# Shaping a minibinder for a winged helix-turn-helix regulator

The target is a winged helix-turn-helix transcriptional regulator from a Bacteroidia bacterium.

Target sequence: MDDFTELFSLLATCRLALRRNGNAALNQGRTRGLSIDDIILIEAIDPAEGIQVQALAQRTNRDVTLVSRQVSSLCAQGWLVKRRGKTDGRSRRIALTDRAANALDEAKSQAARVYEGMTSQLSPIEKKELCRMLRTIINA

Starting binder: DEIKKLMFDAFQAFDNNDHKKTVKLERRASRLLRETSDEEDKRQLRALLKFLREVIEYNEAERRRRQ

Computed backbone of the complex, before any changes:
Amino acid sequence: MDDFTELFSLLATCRLALRRNGNAALNQGRTRGLSIDDIILIEAIDPAEGIQVQALAQRTNRDVTLVSRQVSSLCAQGWLVKRRGKTDGRSRRIALTDRAANALDEAKSQAARVYEGMTSQLSPIEKKELCRMLRTIINA
Amino acid sequence: DEIKKLMFDAFQAFDNNDHKKTVKLERRASRLLRETSDEEDKRQLRALLKFLREVIEYNEAERRRRQ
């Protein structure tokens, strides 16, 4: 009767499983050293203009201090670089290095295969019904 | 309801990759489980603790990988 806590714990546990399986898949080739969390952050960065760290935190709906730490780690590993803005030399913008840009398509393909594998035991009807239920929750 | 507040905080700590907060929340949830007598509350706290402990293990494994 009270499935509320179980439902939301299962949703969160699915997200953790995505991270574990995705990180394992990324641990090879050009994507070695990246986590799924890193890919989500990198995806939010404008490839042409970059983004300020405060805007990146807002865009990803995360705490700015924690995002700043993740950005610094990615810079130290050679995935991101801090640059001065073209119109405001005092502002720092986060941009992708060539290494990150080259890895991103491979990372997305690996993540997609993980997502497909995780749902592979569901029939097409089950997948459609799950999507319907999730859309109902989202639109509530 | 303290349990639902703990659950919300746990999901936010997970979304933010906040390991220190996750550990603090696990300790609070563990203490609350020992103090509660309601069986439904115990079941909810055990589910939340299972999640928190899996996140802690994940975060610790990721730190070792990056070293």

Every structure and change in binding described here is a computer prediction, not a measurement.

## The binder's first and third helices

Problem: Binder Y58 lies against target L16, R19 and R20 and hydrogen-bonds to N23, while binder R66 bonds to target S35 and D38. Does Y58L+R66A reduce predicted binding?

Solution: No, it holds, and we keep the starting design. Leucine still meets target R19 and R20. The lost polar bonds may be dispensable, or offset by new contacts elsewhere.

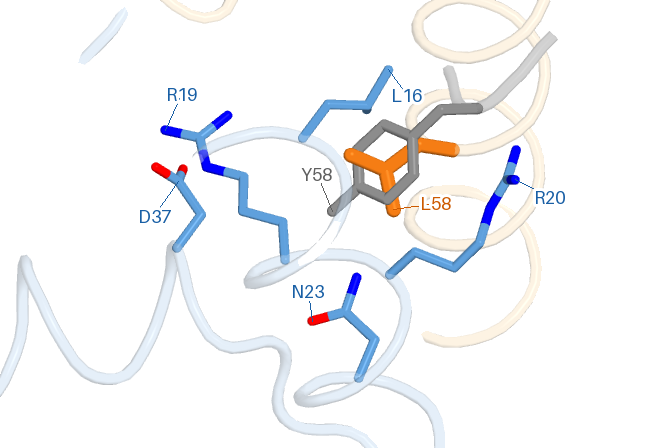
Y58L, with the old side chain gray, the new one orange, and target L16, R19, R20 and N23 blue. The close-ups each come from a single predicted structure, whose polar contacts are dashed; the discussion ignores those that don't recur across predictions.

Problem: Binder F11 rests on target F8 and A12, while binder R43 has no steady partner. What happens to affinity with F11Q+R43A?

Solution: Predicted affinity rises, making this the best design so far. Glutamine retains target F8 and alanine grazes target M1, but these contacts explain neither the gain nor which mutation supplies it.

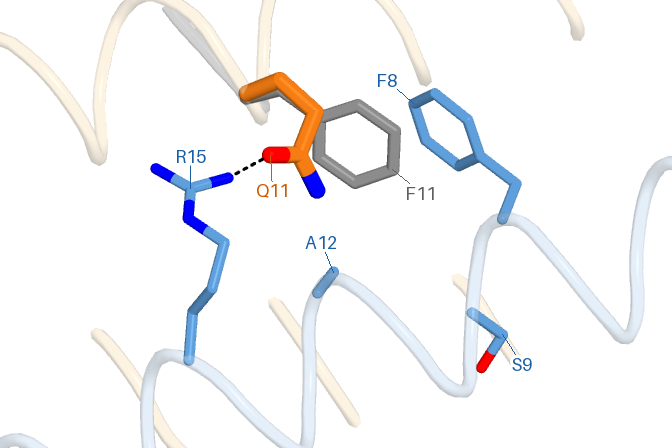
F11Q beside target F8, S9, A12 and R15.

Problem: Binder K4 leans on target F4. Can you tell whether K4L tends to improve or spoil binding?

Solution: It is predicted to do neither, so lysine stays. Leucine touches the same ring, suggesting that either hydrocarbon chain serves.

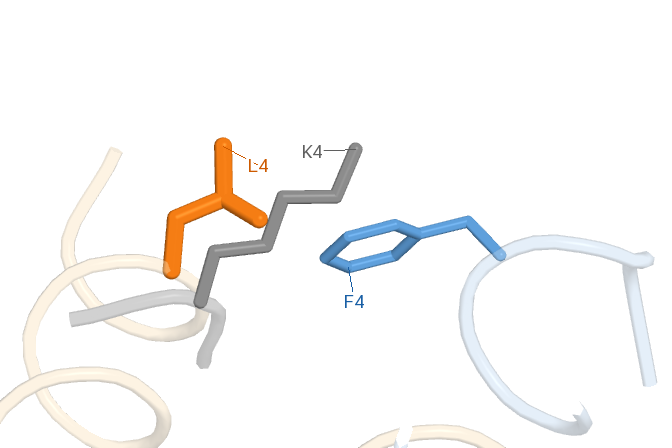
K4L beside target F4.

Problem: Binder K4, Q11 and F51 touch target F4, F8 and A12, respectively. Would K4F+Q11F+F51L make a stronger or a weaker candidate?

Solution: Weaker, by prediction, and we drop it. No reliable bound arrangement emerges to show why.

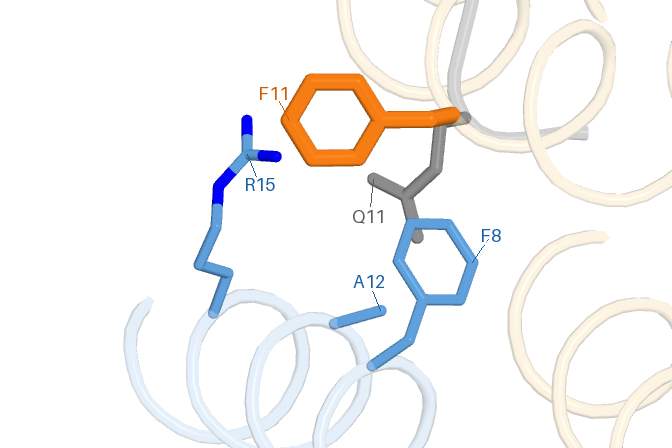
Q11F near target F8, A12 and R15.

Problem: Binder D15 forms a salt bridge with target R15, and binder F51 covers target A12. Does binding survive D15G+F51R intact?

Solution: No, predicted binding weakens, and we discard the pair. The binder's placement is uncertain, but glycine may loosen the helix as well as remove the bridge, and arginine may suit a nonpolar patch poorly.

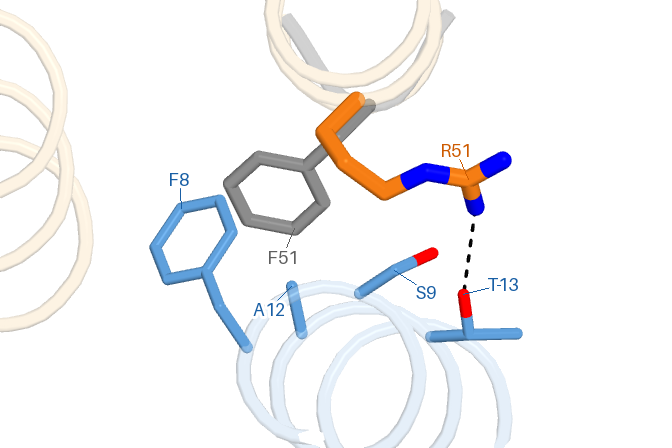
F51R near target F8, S9, A12 and T13.

Problem: Binder E40 sits near the like charge of target D2. Binder Y58 covers target L16, R19 and R20, here bonding to N23 and D37. Does E40K+Y58M reduce binding?

Solution: No, computed binding holds, though neither mutation is kept. Lysine forms a salt bridge with target D2, while methionine preserves the packing without tyrosine's hydrogen bonds. The effects may cancel, or both be small.

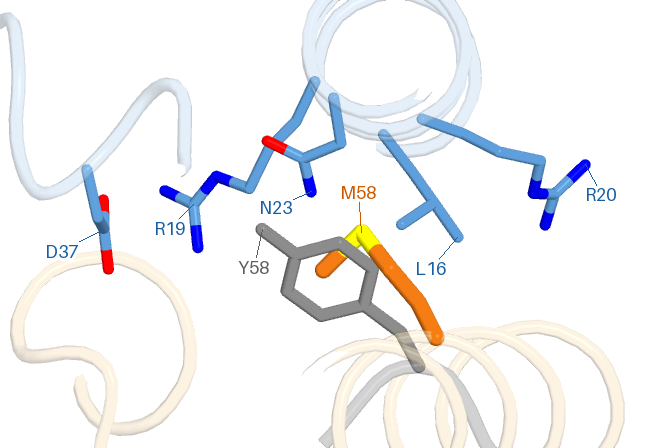
Y58M among target L16, R19, R20, N23 and D37.

Problem: Binder M7 touches target T5 and F8, and binder Y58 has those same contacts around target R19. What happens to affinity with M7L+Y58W?

Solution: Predicted affinity falls, so we set the pair aside. Tryptophan may be too bulky, but without a dependable structure either mutation could be responsible.

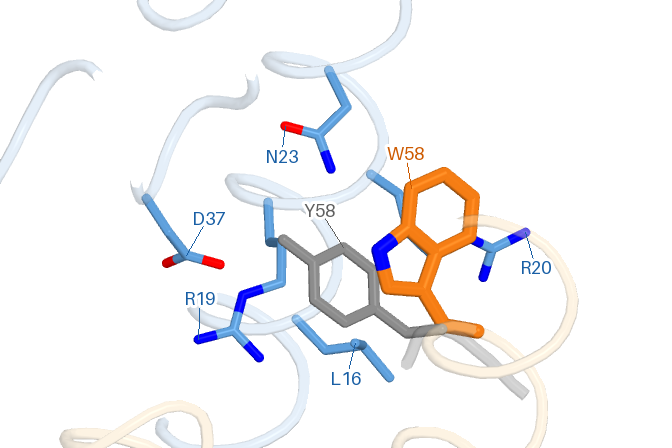
Y58W among target L16, R19, R20 and N23.

## The central contacts and their surroundings

Problem: Binder T22, on the second helix, makes no lasting target contact. Does T22M tend to improve or spoil binding?

Solution: It improves predicted binding and joins the best design so far. Methionine has no steady target partner either. Binder V55 gains target L16, while binder E62 and R66 lose their polar bonds. The benefit may be indirect, since methionine favors helices more than threonine does.

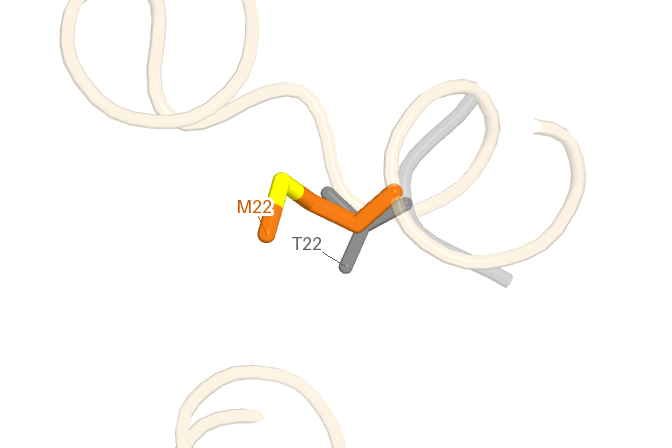
T22M, with no target residue close enough to draw.

Problem: Binder Q12 has no regular partner, D18 touches target L66, and binder Y58 spans target L16, R19, R20 and N23. Would Q12M+D18E+Y58E be stronger or weaker?

Solution: Far weaker, the prediction says, and we leave it behind. The complex is unresolved. Losing tyrosine's broad packing surface is a plausible cause, though it is not isolated.

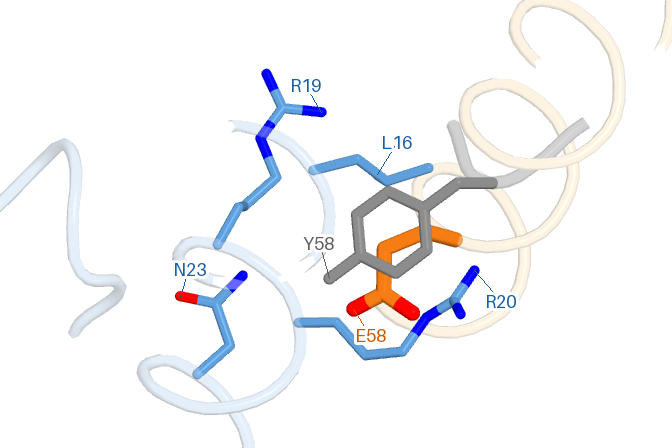
Y58E among target L16, R19, R20 and N23.

Problem: Binder F51 rests against target A12. Does binding survive F51W intact?

Solution: Yes, and it is predicted to improve, so we carry tryptophan forward. It still covers target A12 and now hydrogen-bonds to that residue's backbone. The ring NH, which phenylalanine lacks, probably supplies the advantage.

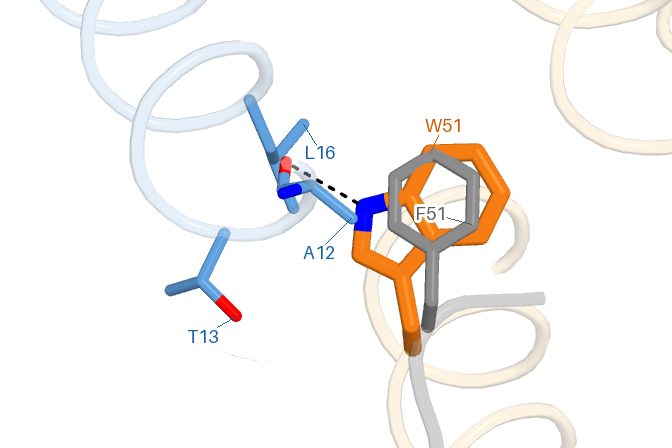
F51W beside target A12, T13 and L16.

## Around the tip of the binder's first helix

Problem: Binder N16 nestles against target R62 and L66, with backbone-mediated hydrogen bonds to R62 and D63. Does N16K reduce binding?

Solution: Yes, modelled binding drops, and asparagine stays. Lysine touches target N61 and R62 but loses the hydrogen bonds and the L66 contact, suggesting that the short amide fits specifically.

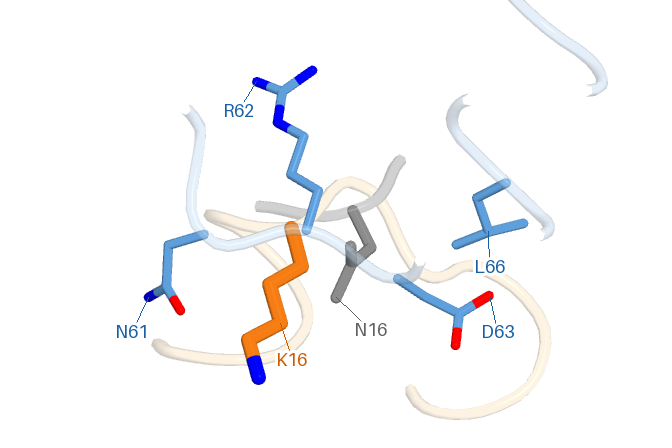
N16K beside target N61, R62, D63 and L66.

Problem: Binder Q11 touches target F8, and binder A43 brushes target T5. Binder F14 lies across target R15, L16 and R19, with a backbone hydrogen bond to R19. What happens to affinity with Q11R+F14M+A43I?

Solution: Predicted affinity falls sharply, and all three are dropped. No trustworthy complex emerges. Losing the aromatic ring or adding positive charge near target R15 could contribute.

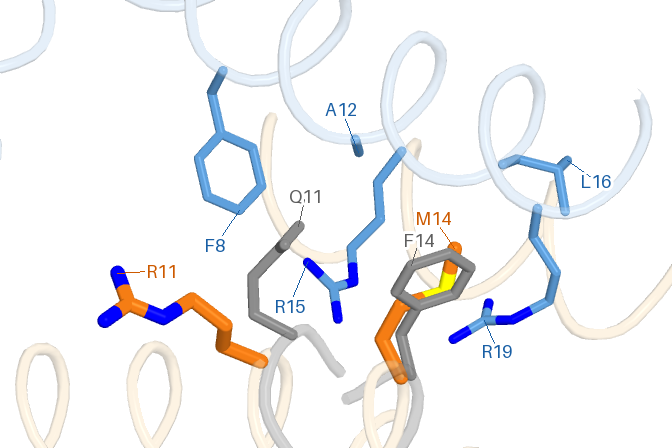
F14M and Q11R near target F8, A12, R15, L16 and R19.

Problem: Binder D15 pairs with target R15, binder E40 lies near target D2, and binder L48 touches target F8. Would you expect D15H+E40F+L48V to improve or spoil binding?

Solution: It improves computed binding and becomes the best design so far. Histidine exchanges the salt bridge for hydrogen bonds to the backbone of target T60 and N61, plus contact with R62. Phenylalanine meets target D2 without charge repulsion, and valine retains target F8. Both the new bonds and the relieved repulsion may help.

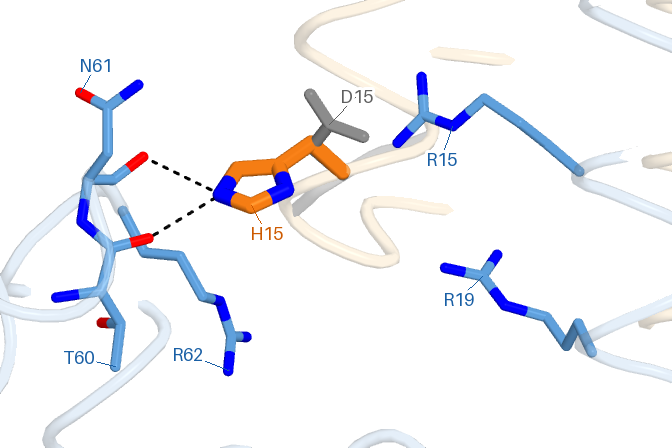
D15H near target R15, T60, N61 and R62.

Problem: Binder K20 and K24, on the second helix, have no steady hold on the target. Would K20E+K24R be stronger or weaker?

Solution: Neither; it is predicted to be equivalent, and the lysines stay. The replacements also lack target partners, which probably explains the tolerance.

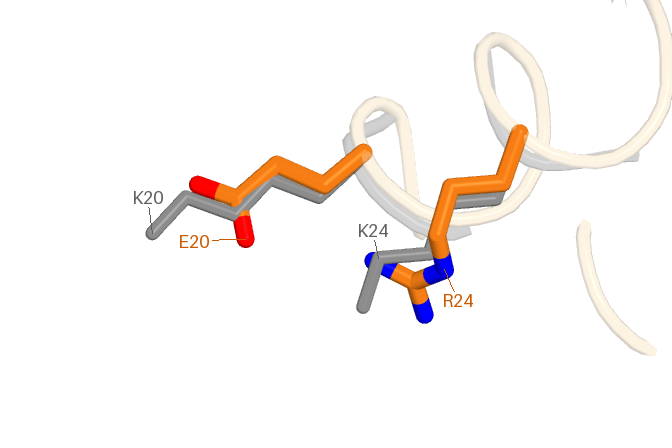
K20E and K24R, with no target residue near enough to show.

Problem: Binder N16 still engages target R62, D63 and L66. Does binding survive N16A intact?

Solution: No, predicted binding weakens greatly, so we keep asparagine. The binder cannot be placed reliably, but alanine, like lysine, lacks the amide that appears to anchor this spot.

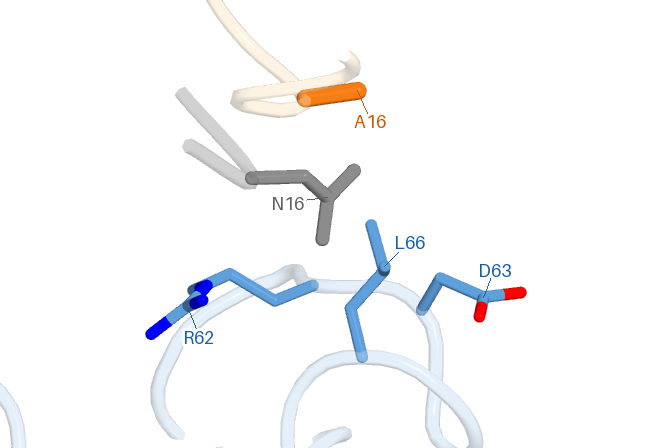
N16A near target R62, D63 and L66.

Problem: Binder N16 holds that same site, binder D18 touches target L66, and binder Y58 spans target L16, R19, R20 and N23. Does N16Q+D18R+Y58W reduce binding?

Solution: Yes, the predicted loss is large, and we discard the design. Its bound structure is uncertain. Glutamine may carry the amide too far out, but either accompanying mutation could also hurt.

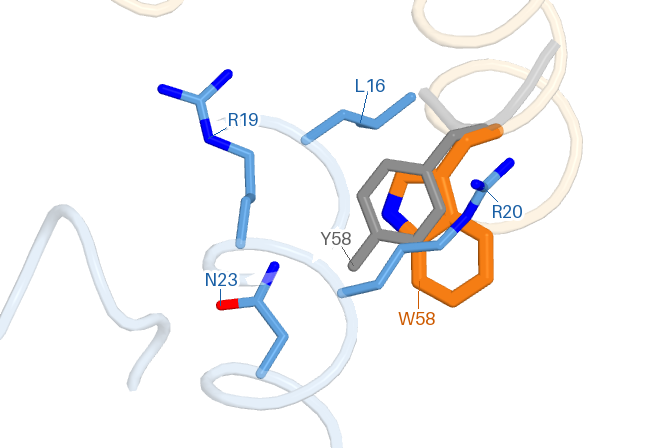
Y58W laid onto the earlier design's pose, near target L16, R19, R20 and N23.

Problem: Binder H15 bonds to the backbone of target T60 and N61 and leans on R62. What happens to affinity with H15V?

Solution: Computed affinity falls steeply, so histidine stays. Valine touches target R62 and gains a backbone hydrogen bond there, but the bonds to T60 and N61 vanish, and binder N17 loses target D37. Histidine's polar ring probably helps seat this whole region.

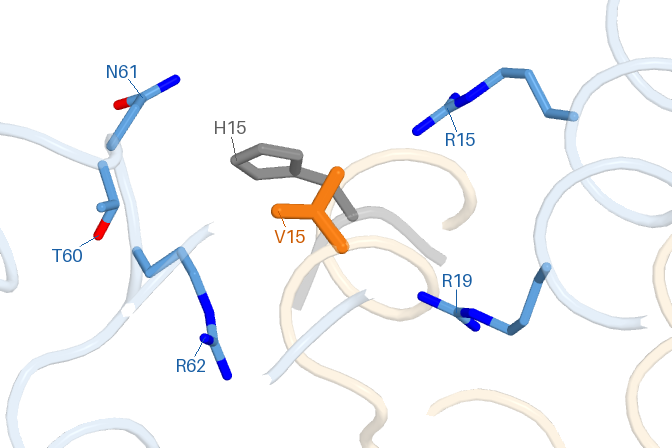
H15V near target R15, T60, N61 and R62.

## The whole interface

The best design overall carries F11Q+D15H+T22M+E40F+R43A+L48V+F51W. It is predicted to bind far better than the start, with a confidently modelled interface.

Final binder: DEIKKLMFDAQQAFHNNDHKKMVKLERRASRLLRETSDEFDKAQLRAVLKWLREVIEYNEAERRRRQ

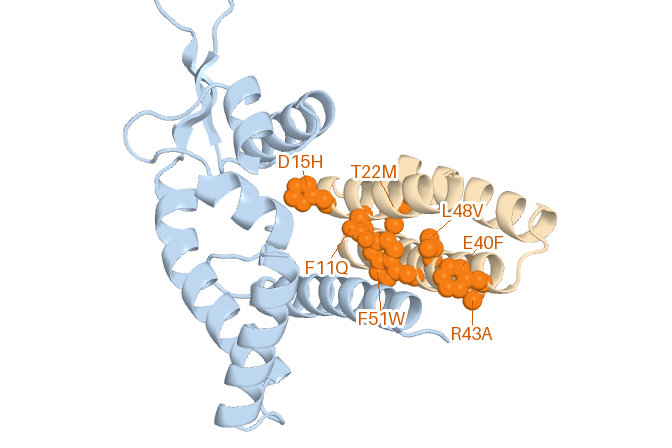
The final complex, with the target pale blue, the binder pale orange, and side chains changed from the start as orange spheres.

What does this target want? The predictions favor precise polar partners for the backbone of target T60 to D63: histidine at binder position 15 and asparagine at 16. At binder position 51 they favor tryptophan, which both covers target A12 and bonds to its backbone. Single mutations support each choice, along with methionine at binder position 22, outside the interface.

The favored packing rests on less direct evidence. Binder M7, Q11 and V48 gather around target F8, binder F14 and Y58 cover target L16 and R19, and the uncharged binder F40 meets target D2. Leucine and methionine also appear tolerable at binder position 58.

The predictions argue against valine at binder position 15 and lysine or alanine at 16. More tentatively, since these come only in combination with other mutations, they discourage removing the ring at 14, leucine or arginine at 51, and glutamate or tryptophan at 58.